Scientist: A methionine stands out among the charged side chains at this helical site. The target is a hemerythrin domain-containing protein from Pseudobdellovibrionaceae: MKYTNVLIEDHEALRKLMKQVKSARLAPAKKEKALKLFFDLLDSHTEAEEMSLYKIRKENEWLRPDILEGLQEHRIAEELMAKIKRTKKRDLREAKIKVLCDYVKHHLDEEEEKLFPHFEKTISATQSKKLQKMYLAIREKTQKHQTEISHGAL

The starting design is a two-helix minibinder: MSKRLKRQFRVLLEFFVDMVKELAEAYLNSGGEEFEKLFEEYSEMFSSMFDAFLDRAREEDEEEEEERQ

Predicted starting complex, target first:
């Protein structure tokens, strides 16, 4: 499976969670569970992407502008997540969640429409396989840590 | 150090441990030539991941200094 297809699969999982989080029909407890899963997946995905795909910005001038933009978008998403975690008023919190979801959707769409096709045209299969291995290893280890916290590692 | 930096450092350490285990298996099963090839690959990967960790740490240090000014 191509590295970009692995990334797109994670993007589809994020889109599914964002749909649940924004659902008018889902019970509040299920929406909070979906939000936790969304935050965890977004954290592990962006961390792994920054330590794999985004490292290419140092060696590839054609990919560099899009990757730099993606880095800033990751930072903004991190800030929004932190603000949501600190927000207690339900209506304000839901507004922030909607803004985050819209922002993340735009980011994922931009990567799939621009960055990933450009990556596939310019990066060799050998390098792509190495980056995929790095991505999967980092994401998996981050997710293991997130699970340990959830199981009462207080 | 931020919660994200602490997690990244832990992830780096876990990757290193797994790398050592895989290198040991490669030597025992295939000998020193396979070990050397895999060692070069894993060293490059680890160095890249460590550089990313350092990049993030510098970014956070710069943000903290800006907040003080």
């Amino acid at each position: 499976m191509k590295y970009t297809n692995v990334l797109i699969e994670d993007h589809e999982a994020l889109r599914k969670l964002m749909k649940q989080v924004k659902s008018a029909r889902l019970a509040p407890a299920k929406k909070e569970k979906a939000l936790k899963l969304f935050f965890d997946l977004l954290d592990s995905h962006t961390e792994a992407e920054e330590m794999s795909l985004y490292k290419i910005r140092k060696e590839n001038e054609w990919l560099r502008p899009d990757i730099l933009e993606g880095l800033q978008e990751h930072r903004i998403a991190e800030e929004l997540m932190a603000k949501i975690k600190r927000t207690k008023k339900r209506d304000l919190r839901e507004a922030k969640i909607k803004v985050l979801c819209d922002y993340v959707k735009h980011h994922l769409d931009e990567e799939e429409e621009k960055l990933f096709p450009h990556f596939e045209k310019t990066i060799s299969a050998t390098q792509s396989k190495k980056l995929q291995k790095m991505y999967l290893a980092i994401r998996e280890k981050t997710q293991k840590h997130q699970t340990e916290i959830s199981h009462g590692a207080l | 150090m931020s919660k994200r930096l602490k997690r990244q450092f832990r992830v780096l350490l876990e990757f290193f441990v797994d790398m050592v285990k895989e290198l040991a298996e490669a030597y025992l099963n295939s000998g020193g030539e396979e070990f050397e090839k895999l060692f070069e690959e894993y060293s490059e990967m680890f160095s890249s991941m460590f550089d990313a960790f350092l990049d993030r740490a510098r970014e956070e240090d710069e943000e903290e200094e800006e907040e003080r000014q």

Colleague: Every structure and change in binding here is computed, and none is measured. Each step is compared with the parent sequence, the best design up to that point.

Scientist: If F15S+E59Q went into the binder, would the complex be more or less stable?

Colleague: Less stable, by prediction, so the parent stays. F15, on the first helix, grazes target A137 and K141, while E59, on the second, has no steady partner. The variant cannot be placed reliably. Losing the aromatic ring may matter, but the mutations aren't separated.

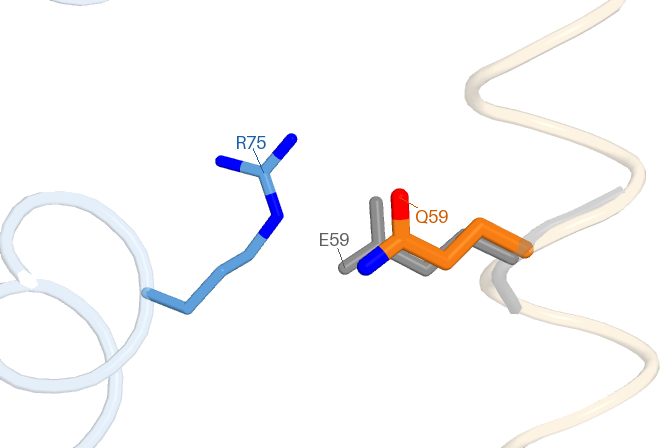
E59Q near target R75, with the variant laid onto the earlier pose, the old side chain gray, the new one orange and target residues blue. Dashes in these pictures mark polar contacts in a single prediction; the text counts only contacts that most of the models share.

Scientist: Does E44S+R56H, on the second helix, help or hurt?

Colleague: It is predicted to help, and becomes the parent. Position 44 trades a salt bridge with target K130 for a hydrogen bond. R56 sits near the like charge of target R75, whereas histidine rests against target E50 and L71 and hydrogen-bonds to R57 and the E50 backbone. That closer fit may contribute, though either mutation could be responsible.

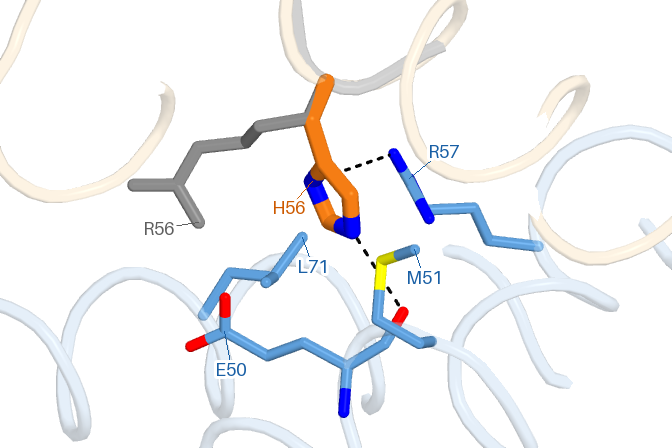
R56H with target E50, M51, R57 and L71, the old binder laid onto the new pose.

Scientist: Is M49Y+H56E an upgrade?

Colleague: No, a large predicted downgrade, with no trustworthy pose. In the parent, M49 on the second helix lies against target M134 and I138. Tyrosine may be too bulky for that hydrophobic patch, and glutamate could put negative charge beside target E50.

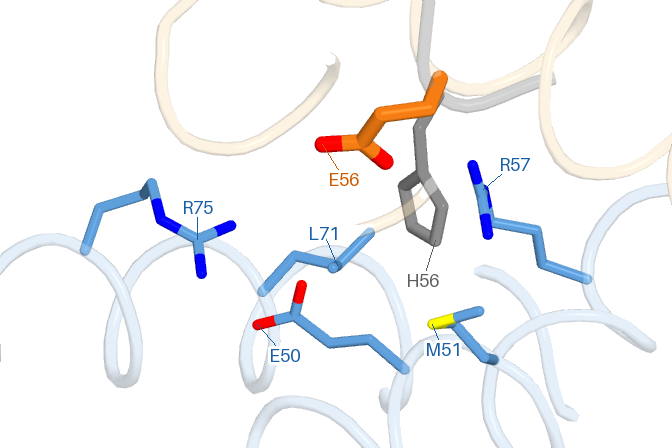
H56E with target E50, M51, R57, L71 and R75.

Scientist: Weaker or stronger: the binder with E14K?

Colleague: Neither, in the model, so the parent stays. E14, on the first helix, only brushes target K141 and H145. Lysine leans on K141, while binder R10 loses H145 and S44 loses its hydrogen bond to target K130. Charge at 14 seems to matter little.

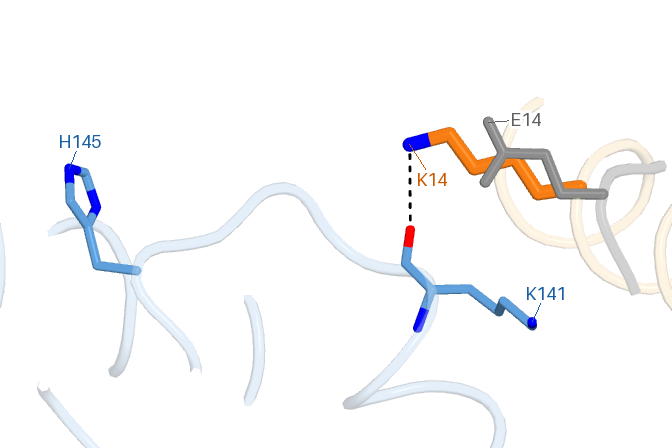
E14K with target K141 and H145.

Scientist: Evaluate H56E+E60D: better binder, worse binder, or equivalent?

Colleague: A far worse binder is predicted, again without a reliable pose. E60, on the second helix, hardly reaches target R75, so shortening it looks minor. H56E is common to two steep declines, which casts suspicion on an acid near target E50, although it never appears alone.

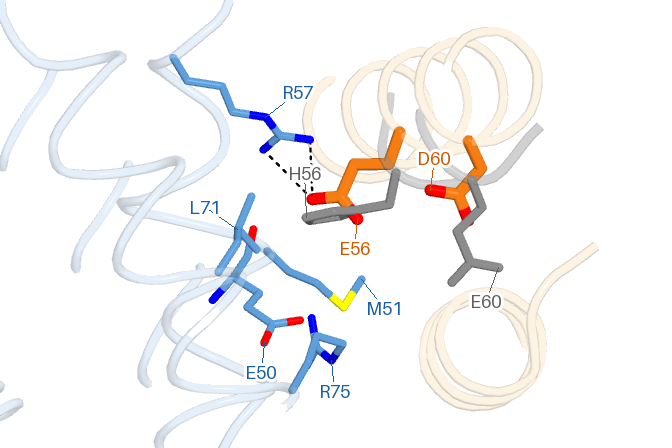
H56E+E60D with target E50, R57, L71 and R75.

Scientist: Would leaving E14R+S44N+A52L off the panel mean missing a better binder?

Colleague: No, predicted binding falls sharply, and the pose is unresolved. In the parent, E14 is peripheral, S44 hydrogen-bonds to target K130, and A52 on the second helix nestles against target M51 and K55. Leucine may overfill that space, but the other mutations could share the blame.

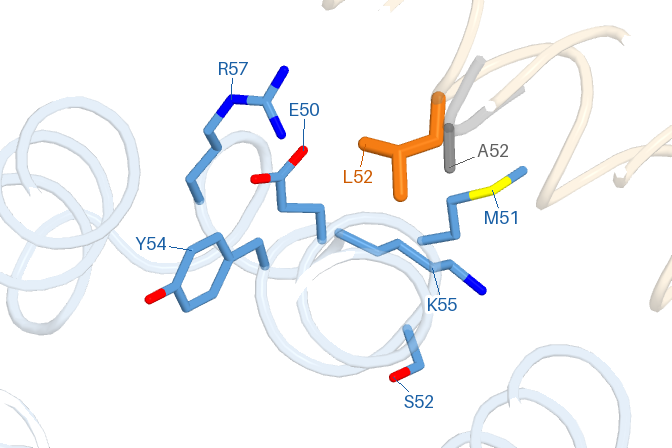
A52L with target E50, M51, Y54 and K55.

Scientist: Would S48T make the complex more or less stable?

Colleague: Less stable, the model says. Threonine keeps this second-helix serine's contacts with target K130 and M134, and adds K55. Elsewhere, binder R7 loses its salt bridge to target E47, and R10 its hydrogen bond to H145. The branched side chain may shift the binder, since local contacts don't explain the decline.

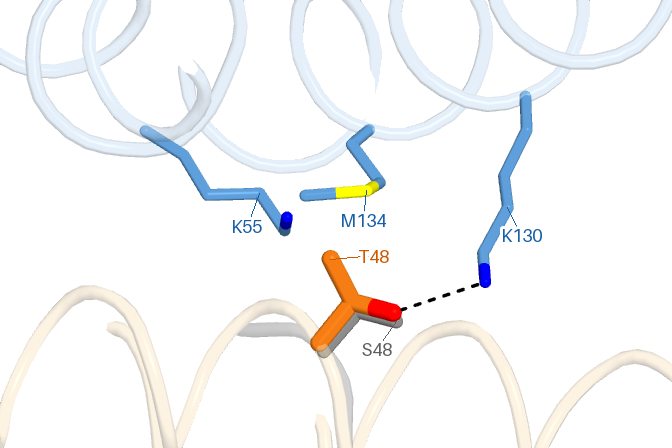
S48T with target K55, K130 and M134.

Scientist: Does D55N help or hurt?

Colleague: It hurts predicted binding. D55, on the second helix, forms a salt bridge with target K58. Asparagine only skims target R57, and binder H56 slips off target L71. The two side chains are similar in size, so the negative charge is probably what counts.

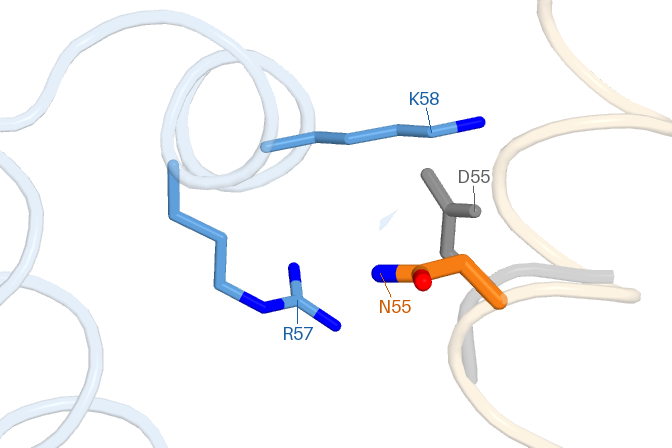
D55N with target R57 and K58.

Scientist: Is R7Y+D18Y+E59D an upgrade?

Colleague: No, a predicted downgrade. On the first helix, Y7 touches target E47 but cannot replace arginine's salt bridges to E47 and E78, and Y18 gives up aspartate's bridge to target K141. D59 keeps the parent's bridge to target R57 and adds K58. The lost charge pairs plausibly outweigh that gain.

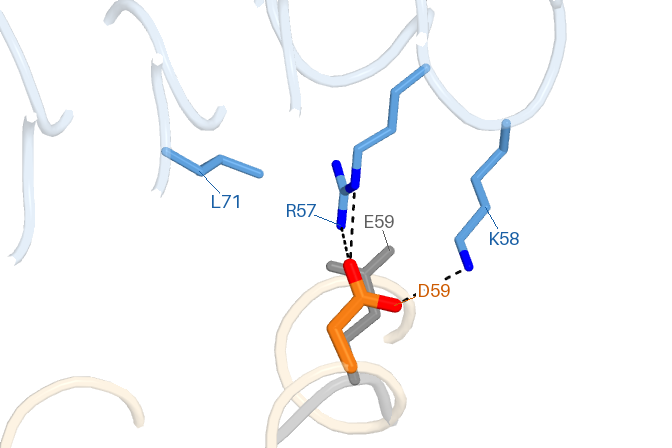
E59D with target R57, K58 and L71.

Scientist: Weaker or stronger with E14D+S48D?

Colleague: Stronger, as computed, and this is the new parent. D14 still only grazes target K141. D48 turns serine's hydrogen bond with target K130 into a salt bridge, keeps M134 and reaches K55. An acid between two lysines is the likelier explanation, though it isn't isolated.

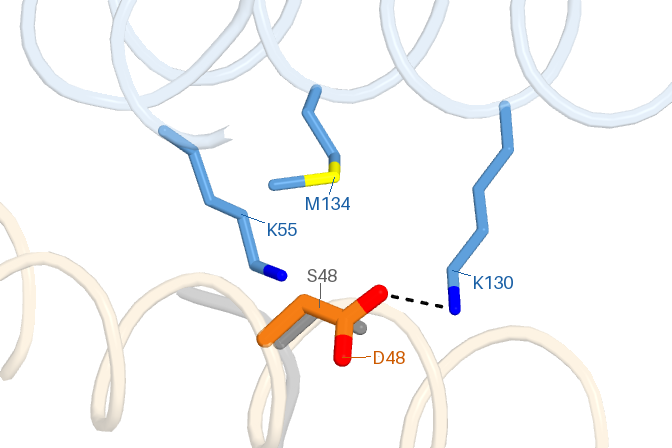
S48D with target K55, K130 and M134.

Scientist: Evaluate Q8M: better, worse, or equivalent?

Colleague: Better, by prediction, and it carries forward. Q8, on the first helix, hydrogen-bonds to target E50 and touches M51. Methionine lies across target E47, E50 and M51, with a backbone hydrogen bond to E47. Broader nonpolar contact apparently outweighs losing both glutamine's hydrogen bond and binder R7's bridge to target E78.

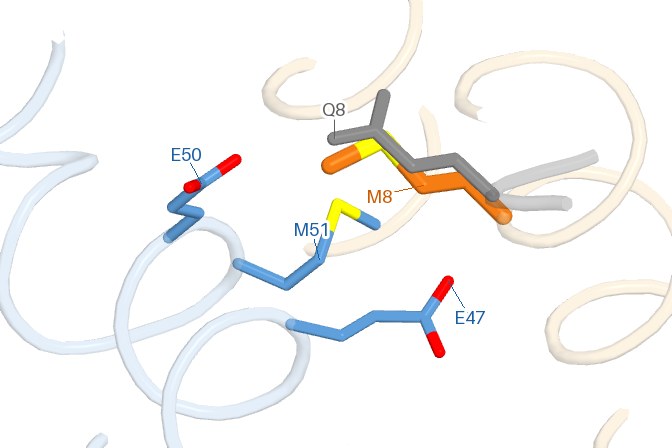
Q8M with target E47, E50 and M51.

Scientist: If I skip K3E+R4A, do I miss a better binder?

Colleague: No, expected binding is far weaker. Position 3, at the start of the first helix, has no steady contact either way. R4 bridges to target E50 and rests against R75, while alanine scarcely reaches R75 and E78. Removing positive charge near this acidic patch probably costs the most.

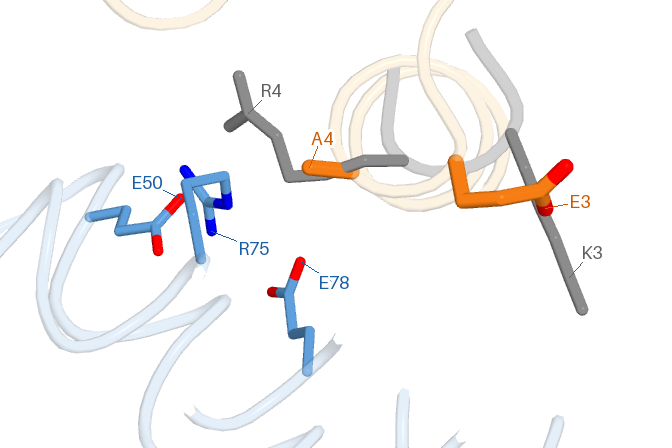
K3E+R4A with target E50, R75 and E78.

Scientist: With K37E+H56R+E66R, is the complex more or less stable?

Colleague: More stable in the prediction, so the parent changes. Positions 37 and 66, on the second helix, have no steady target contact before or after. Arginine at 56 gives up histidine's bonds to target E50 and R57, but bridges to E78 despite lying against R75. Binder R4 moves from target E50 to D43 and E47, and R7 gains D43. These new pairings may explain it, so arginine's merit at 56 could depend on its surroundings.

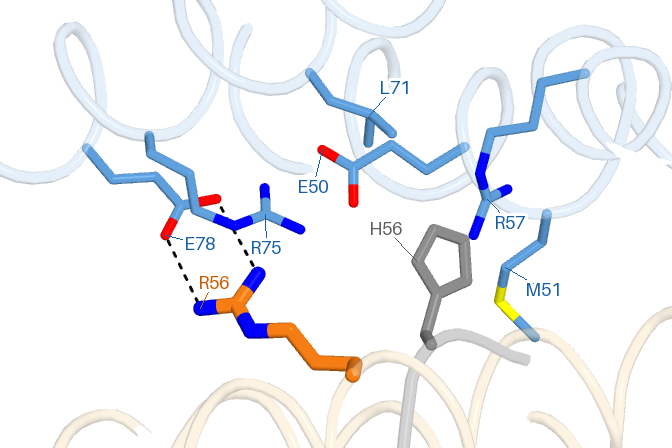
H56R with target E50, R57, R75 and E78.

Scientist: Does R10L+L13V+L38K help or hurt?

Colleague: Neither, as modelled, and the parent stays. On the first helix, leucine at 10 rests on target H145 as arginine does, suggesting that the charge is dispensable. Positions 13 and 38 have no steady partner. New bonds from binder R4 to target T46 and from R56 to target E50 bring no clear benefit.

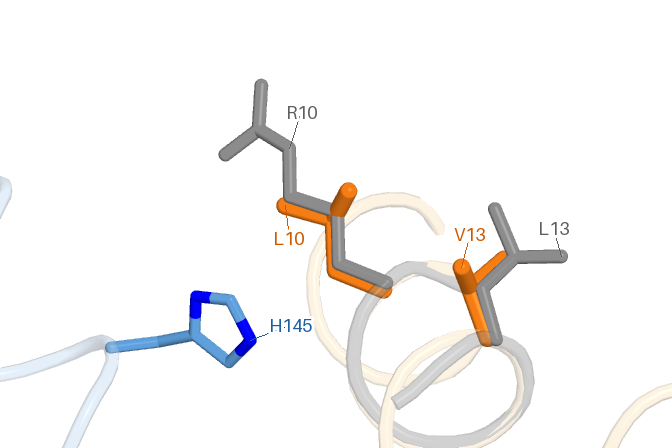
R10L+L13V with target H145.

Scientist: Is R10L+L23T an upgrade?

Colleague: No, more of a predicted sidegrade, and it isn't kept. L10 again holds the contact with target H145, and position 23 on the first helix stays clear of the target. Binder M45 loses target K133 without evident cost.

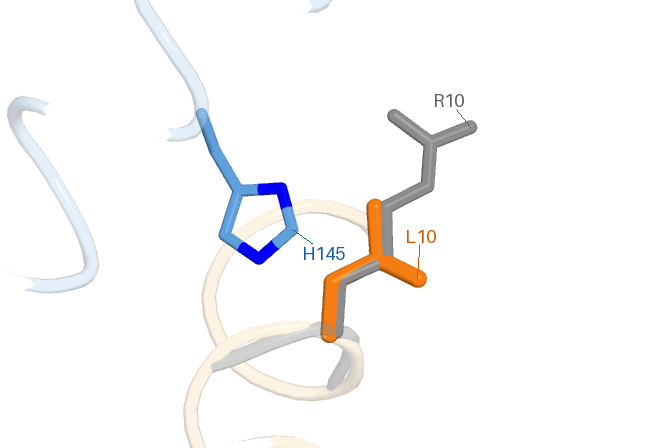
R10L with target H145.

Scientist: Weaker or stronger with D14E+L28K?

Colleague: Neither, by prediction, so the parent stands. Glutamate keeps aspartate's contact with target K141 but loses its hydrogen bond to H145. Position 28, on the first helix, has no steady contact either way. This indifference fits S48D supplying the earlier gain.

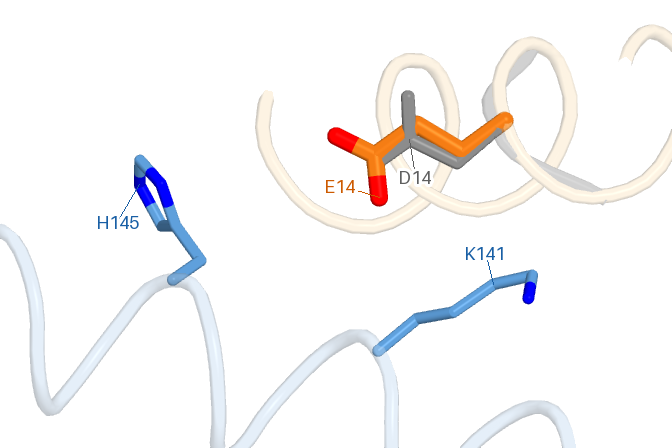
D14E with target K141 and H145.

Scientist: Which design comes out best?

Colleague: The one carrying Q8M+E14D+K37E+E44S+S48D+E66R, with position 56 back at arginine. It is predicted to bind far better than the start, with a confidently modelled interface: MSKRLKRMFRVLLDFFVDMVKELAEAYLNSGGEEFEELFEEYSSMFSDMFDAFLDRAREEDEEEERERQ

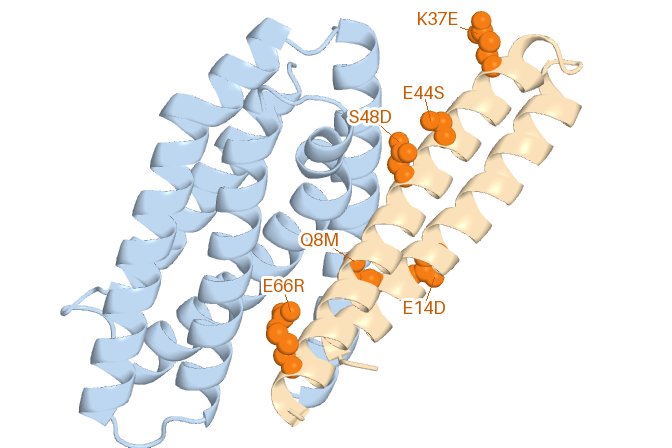
The final complex, with the target pale blue, the binder pale orange and side chains that differ from the start as orange spheres.

Scientist: So what does this target want from a binder?

Colleague: The predictions favor a nonpolar center flanked by complementary charges. Binder M8, L12 and a small A52 cover target M51, while V11, F15, M45 and M49 cover the stretch around target M134, A137 and I138. Arginines at binder 4 and 7 meet target D43, E47 and E78. Acids suit binder 48, between target K55 and K130, binder 55, beside R57 and K58, and probably binder 18, beside K141. Position 56 accepts histidine or arginine, and 10 and 14 look tolerant.

The predictions argue against threonine at 48 and asparagine at 55. Less certainly, because these mutations come in combinations, they disfavor glutamate at 56, bulkier residues at 49 or 52, serine at 15, and removing the charges at 4, 7 or 18.